# Side-chain changes in a minibinder designed against a DUF6948 protein

The target was a DUF6948 domain-containing protein from Paracoccaceae.

Target sequence: MIDTTEYKAAPGLTDDLIGRHVIIRSNYAGVHAGTLTAVGPGGKVRLSASRRLWYWWAAQGHTLTGVALHGLKADKSKIAGALDDIVILDACEIIPTTAQAQASIEEAPTYEP

Starting minibinder sequence: GRTIVIPARPPPATAAEVRRLLEELEEALGLELASDELVRDLLQMGRNNFGDDFTMDDIVEMLEDGYEEEIEEEEVEIRVRYQ

Folding the sequences together gives this model.
């Protein structure tokens, strides 16, 4: 007899990030910002209302961390239009954004590559 | 202005070359630029916008865009020379 009862585990590393606006870095799939809706094994993440960051300059600071904290220099950054849904298969960073950064990223003009 | 010397053939940019450029710019601009994260960001943006074989000329173009005001204020000139 095989018992398939699911064990209740301690809260997962990313449990409190579900529903938050995040930046996802993937070495192969690029950089994306959106609402984190699910996290799976092996770096799988799902985003709703996601925008790809092709090119980013932080409003303050110098890096993607600065973008997550302070937002973008929107006139110098290239942010794609929103997708309703995306799954990224190899996230290496899940970076929650501040409210200021979220607004900045969501309001950035749409870059059409 | 400052001159950065790069190998004569234009191979794809490397992390080491990008970090070296950032170290020179950090000194010239009085900023803290040379970090592993910024090198990683520039390499990723380079691939995104110029393809997998982007060069140090592409990196310079990005930095001149991103730090346009600082470069103008400090009268910095960046030149790529391939040896």
């Amino acid at each position: 007899m095989i018992d398939t009862t699911e064990y209740k585990a301690a809260p997962g590393l990313t449990d409190d990030l579900i529903g938050r606006h995040v930046i996802i870095r993937s070495n192969y799939a690029g950089v994306h910002a959106g609402t984190l809706t699910a996290v799976g094994p092996g770096g799988k993440v799902r985003l709703s209302a996601s925008r790809r960051l092709w090119y980013w300059w932080a409003a303050q600071g110098h890096t993607l961390t600065g973008v997550a904290l302070h937002g973008l220099k929107a006139d110098k950054s290239k942010i794609a239009g929103a997708l309703d849904d995306i799954v990224i298969l190899d996230a290496c960073e899940i970076i929650p954004t501040t409210a200021q950064a979220q607004a900045s990223i969501e309001e950035a003009p749409t870059y059409e590559p | 202005g400052r001159t950065i010397v790069i190998p004569a053939r234009p191979p794809p940019a490397t992390a080491a070359e990008v970090r070296r450029l950032l170290e020179e710019l950090e000194e010239a601009l009085g900023l803290e630029l040379a970090s592993d994260e910024l090198v990683r960001d520039l390499l990723q943006m380079g691939r995104n916008n110029f393809g997998d074989d982007f060069t140090m000329d592409d990196i310079v173009e990005m930095l001149e865009d991103g730090y346009e005001e600082e470069i103008e204020e400090e009268e910095v000139e960046i030149r790529v020379r391939y040896q």

All structures and outcomes were computed, and none was measured in the laboratory.

## The binder's loop and flanking helix positions

The first mutant carried Glu32→Pro, which was predicted to strengthen the interface. In the binder's loop, Glu32 had only grazed target His62, whereas proline packed against it and was joined by binder Leu31. Proline restricts the backbone and may have steadied the loop beside the histidine ring. The change was carried forward.

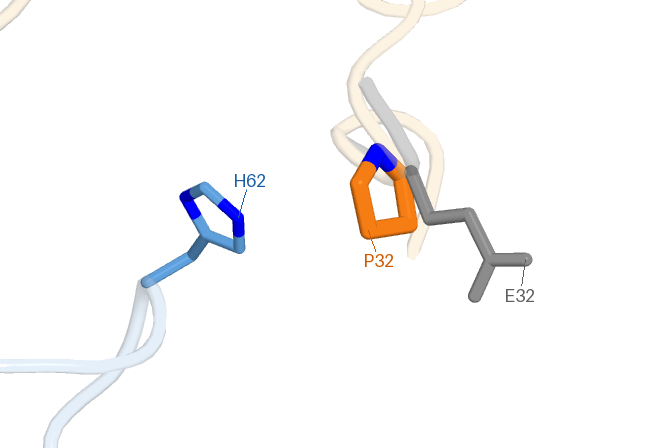
Glu32→Pro beside target His62, with the old side chain in gray, the new one in orange and the target in blue. Only one of the repeated predictions is pictured each time, with dashes for its possible hydrogen bonds; the text follows the consensus of the predictions, so the two can differ.

The predicted effect of Arg47→Glu on binding was negligible, and the change was not kept. This helix 2 arginine had lain at the edge of target Asn27, and glutamate made no lasting contact, which probably explains why reversing the charge mattered so little.

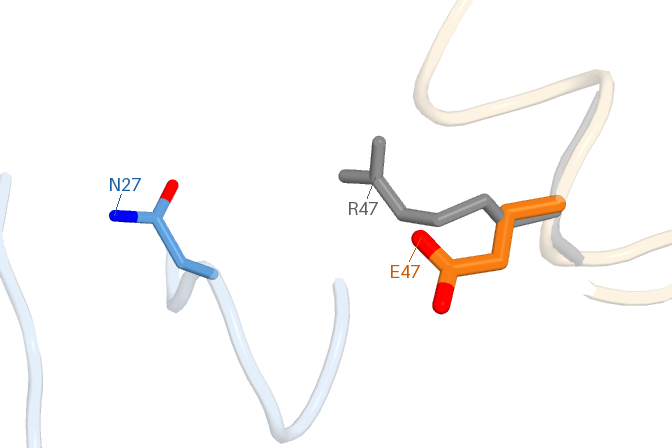
Arg47→Glu near target Asn27.

The binder with Pro32→Trp was predicted to underperform the best design so far. Despite its size, tryptophan only brushed target His62, and binder Leu31 lost its packing there. Loop shape seemed to matter more than hydrophobic bulk, and proline stayed.

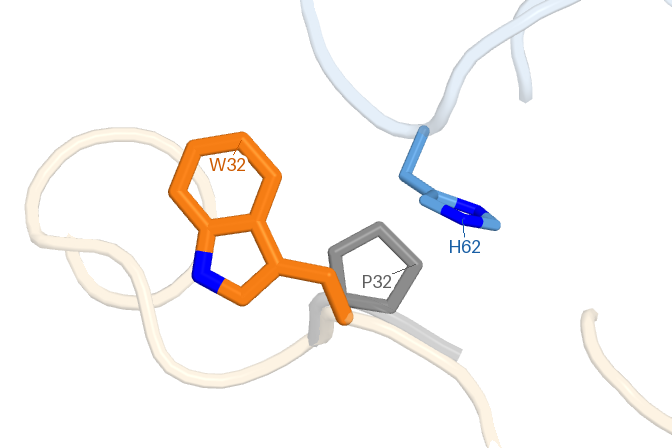
Pro32→Trp beside target His62.

## The contact faces of helices 2 and 3

Gly66→Lys, in helix 3, left the modelled interface about as strong as before and was not adopted. Lysine packed against target Trp57 but approached the like charge of target Lys73, while binder Tyr67 lost its own packing on that tryptophan. Gains and losses may have cancelled.

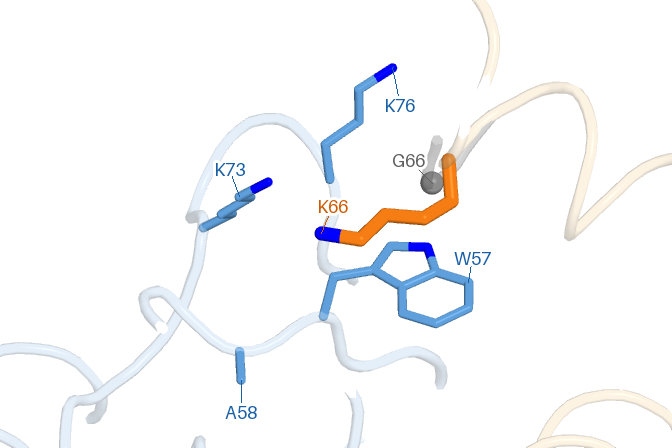
Gly66→Lys among target Trp57, Ala58, Lys73 and Lys76.

Asn49→Ser did essentially nothing to predicted binding and was also set aside. The helix 2 asparagine had hydrogen-bonded to the backbone of target Trp54 and rested against target Tyr55. Serine scarcely reached the tyrosine, suggesting that both contacts were dispensable.

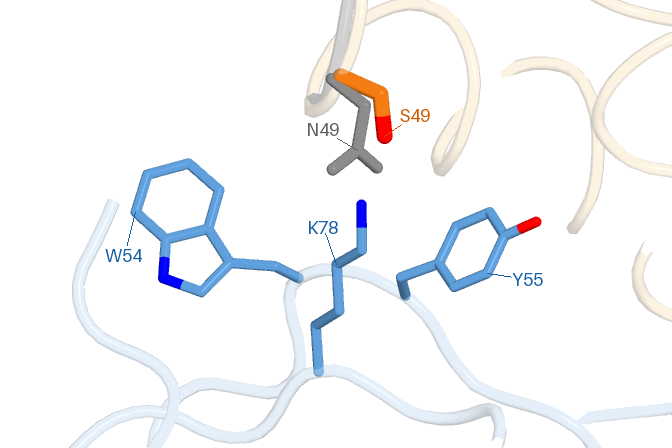
Asn49→Ser near target Trp54, Tyr55 and Lys78.

The Asp41→Ser/Asp65→Ala mutant was predicted to bind far more weakly than the best design so far. Binder Asp41 had formed a salt bridge with target Arg25 and hydrogen bonds to target Trp56 and the Leu64 backbone. Serine offered only a hydrogen bond to the arginine and packing on the tryptophan. Alanine gave up the bonds from binder Asp65 to target Tyr55 and Lys76, and binder Glu37 lost its hydrogen bonds to target Thr63 and Thr65. The cost could not be assigned to either change alone, and both aspartates stayed.

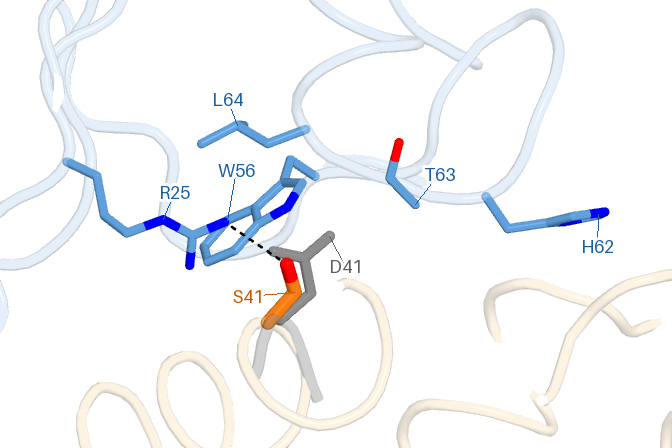
Asp41→Ser among target Arg25, Trp56, Thr63 and Leu64.

## Positions beyond the contact surface

In the model, Glu74→Leu strengthened the interface, and it was carried forward. Neither residue at this helix 3 position made persistent contact with the target, although binder Asp65 gained packing on target Tyr55 and a salt bridge with target Lys76. The benefit was presumably indirect, perhaps through the seating of the helix.

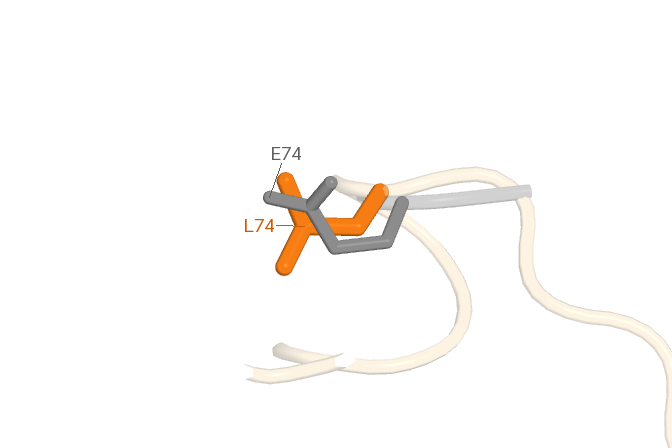
Glu74→Leu, with no target residue close enough to be drawn.

The effect of Ile71→Leu/Arg81→Glu was to improve predicted binding, and both changes were kept. These positions, in helix 3 and strand 2, had no stable target contact before or after. Elsewhere, binder Glu37 gained a salt bridge with target Arg25 and binder Asn48 a hydrogen bond to target Arg52, while binder Asp65 lost its packing on target Tyr55. The contacts did not reveal which change was responsible, or how.

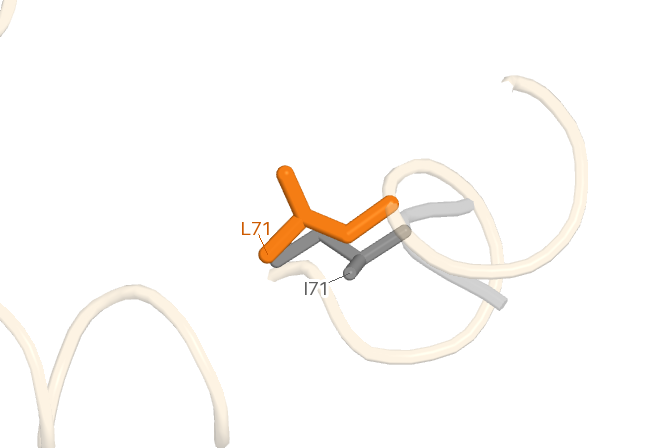
Ile71→Leu, with no target residue near enough to show.

## Helix 2 along the target surface

The binder with Glu37→Asp/Gln44→Tyr fell far short of the best design so far in predicted binding and was dropped. The shorter aspartate still packed on target Thr63 but lost the salt bridge to target Arg25 and the hydrogen bonds to target Thr63 and Thr65. Tyrosine spread across target Arg25, Ser26 and Asn27, bonding to the asparagine in place of the arginine. Lost reach, added bulk or both could have been the cause.

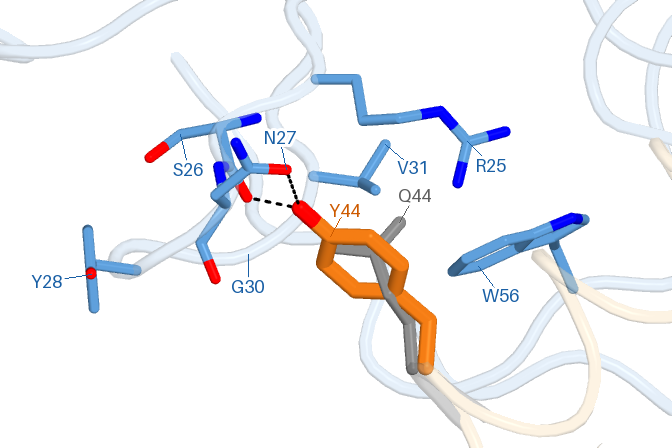
Gln44→Tyr with target Arg25, Ser26, Asn27 and their neighbours.

Leu42→Asp was predicted to weaken the interface greatly and was rejected. Both residues made only glancing contact with target Trp57, yet binder Leu31, Pro32 and Leu33 all lost their packing on target His62. The leucine may have supported the binder's own fold, which a charged side chain could disturb.

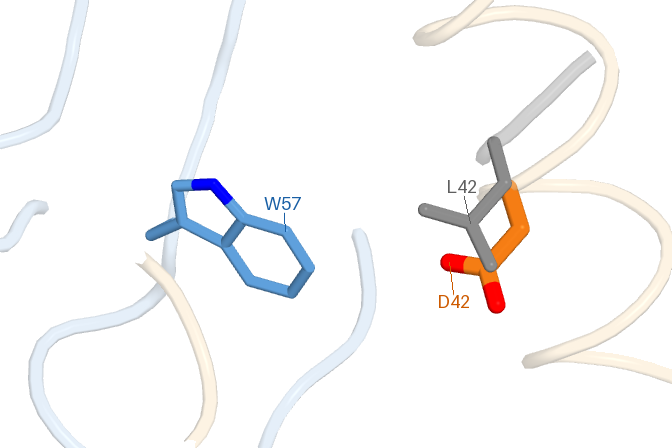
Leu42→Asp near target Trp57.

Leu38→Val reduced predicted binding, so leucine remained. Leucine had packed against target Thr63, whereas valine lay against target His62. Neighbouring binder Glu37 lost its salt bridge to target Arg25 and its bond to the target Thr65 backbone. The shorter, β-branched side chain may have altered how helix 2 sat.

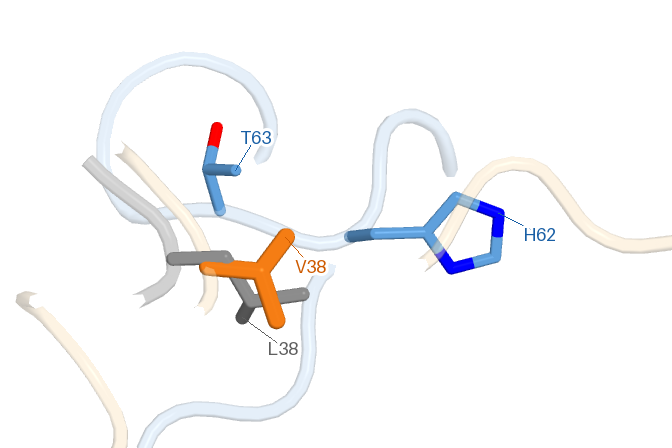
Leu38→Val beside target His62 and Thr63.

## The charged contacts around target Lys76 and Arg25

The binder with Glu68→Tyr was expected to bind less well than the best design so far and was not kept. The helix 3 glutamate had formed a salt bridge with target Lys76, but tyrosine found no steady partner. Binder Asp65 also lost its bridge to that lysine, consistent with a local preference for negative charge.

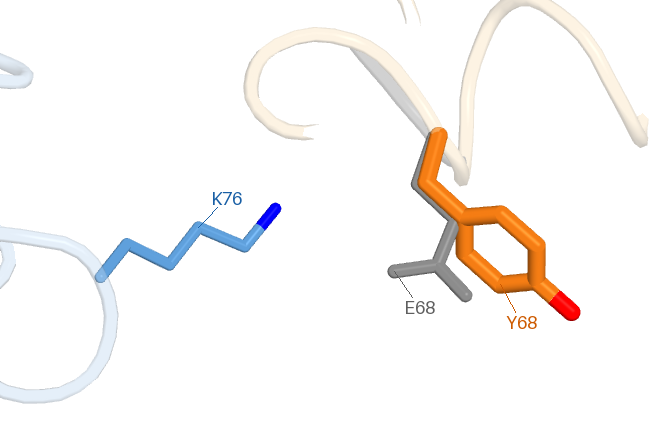
Glu68→Tyr near target Lys76.

Arg40→Asp/Gln44→Phe severely weakened the modelled interface and was discarded. Binder Arg40 had packed against target Arg25, despite their like charges, and paired with target Glu93. Aspartate did neither. Phenylalanine packed broadly, reaching target Gly30, Val31 and Trp56, but lacked glutamine's hydrogen bonds to target Arg25 and the Ser26 backbone. The extra packing apparently could not offset the combined losses.

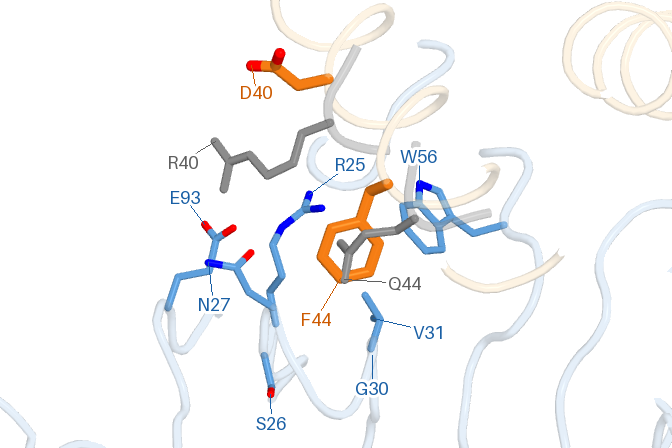
Arg40→Asp/Gln44→Phe among target Arg25, Ser26, Val31, Trp56 and Glu93.

The computed effect of Arg40→Gly/Asp41→Ser was a large reduction in binding, and neither change was retained. Glycine lost the contacts with target Arg25 and Glu93 and may have loosened helix 2. Serine again gave up the salt bridge to target Arg25 and the bond to the target Leu64 backbone. Both mutants containing this serine fared badly, which cast suspicion on it, although it was never tested alone.

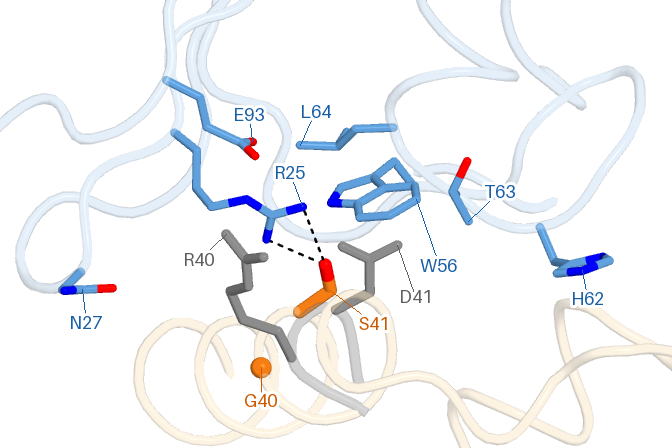
Arg40→Gly/Asp41→Ser among target Arg25, Trp56, Thr63, Leu64 and Glu93.

The binder with Gln44→Glu/Glu69→Asp roughly matched the best design so far in predicted binding and did not replace it. Binder Glu44 traded glutamine's hydrogen bonds for a salt bridge with target Arg25, while binder Glu37 lost its own, so one acid may simply have substituted for another. In helix 3, Glu69 had hardly touched target Lys76, leaving aspartate little to lose.

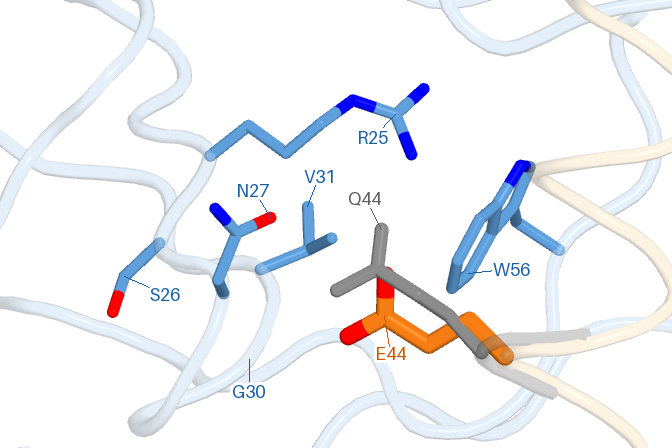
Gln44→Glu near target Arg25, Ser26 and Trp56.

## Packing against the target's aromatic rings

Leu31→Glu was predicted to weaken the interface and was not adopted. The loop leucine had packed against target His62, which glutamate only skimmed, and binder Pro32 lost its packing too. A nonpolar side chain seemed better suited to holding the loop against the ring.

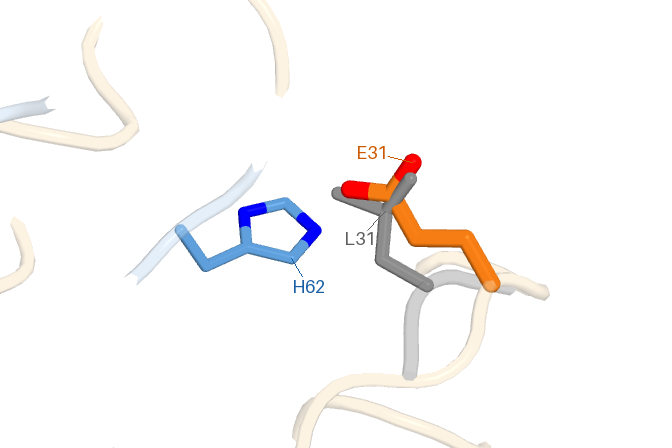
Leu31→Glu beside target His62.

Met45→Arg/Glu68→Tyr sharply reduced predicted binding and was rejected. In helix 2, arginine preserved methionine's packing on target Tyr55, Trp56 and Trp57 and added a bond to the Trp56 backbone. Tyrosine rested against target Lys76 without a salt bridge, and binder Leu31 and Pro32 lost their packing on target His62. Because Glu68→Tyr alone had cost less, arginine probably added to the damage, perhaps by bringing charge onto an aromatic patch.

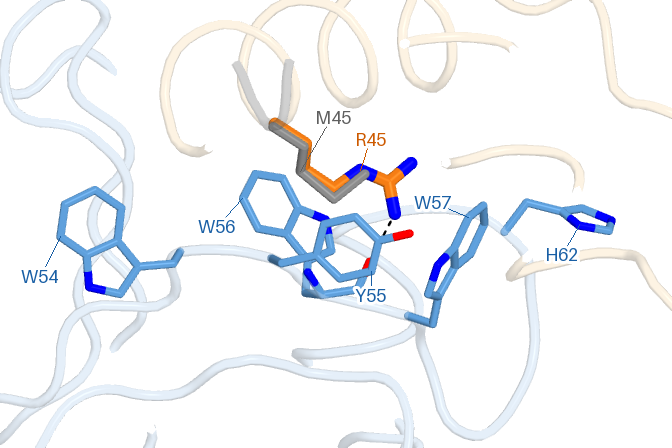
Met45→Arg among target Trp54, Tyr55, Trp56, Trp57 and His62.

## The interface as a whole

The best design overall carried Glu32→Pro/Ile71→Leu/Glu74→Leu/Arg81→Glu. It was predicted to bind far better than the starting design, and its interface was modelled with confidence.

Final sequence: GRTIVIPARPPPATAAEVRRLLEELEEALGLPLASDELVRDLLQMGRNNFGDDFTMDDIVEMLEDGYEEELEELEVEIRVEYQ

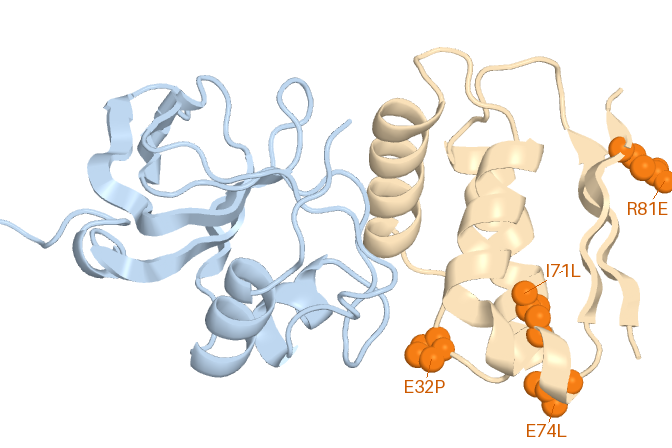
The final complex, with the target in pale blue, the binder in pale orange and the side chains that differ from the start as orange spheres.

The predictions favored a binder centred on helix 2, with acids at positions 37 and 41 engaging target Arg25 and the Thr63 to Thr65 segment, and arginine at 40 pairing with target Glu93. Binder position 44 accommodated glutamine or glutamate, and methionine at 45 suited the target's aromatic patch. These preferences came from paired changes and were therefore less certain individually.

Single changes supported binder Leu31 and Pro32 against target His62, leucines at binder positions 38 and 42, and glutamate at 68 facing target Lys76. Away from the target, the binder benefited from Leu74 and from Leu71 together with Glu81, while its positions 47, 49 and 66 tolerated the substitutions tried.

The predictions argued against placing charge at binder positions 31, 42 and probably 45, shortening or neutralizing the salt-bridging side chains, and introducing aromatic rings at 32, 68 and possibly 44. Extra packing appeared to be a poor exchange for the polar network around target Arg25.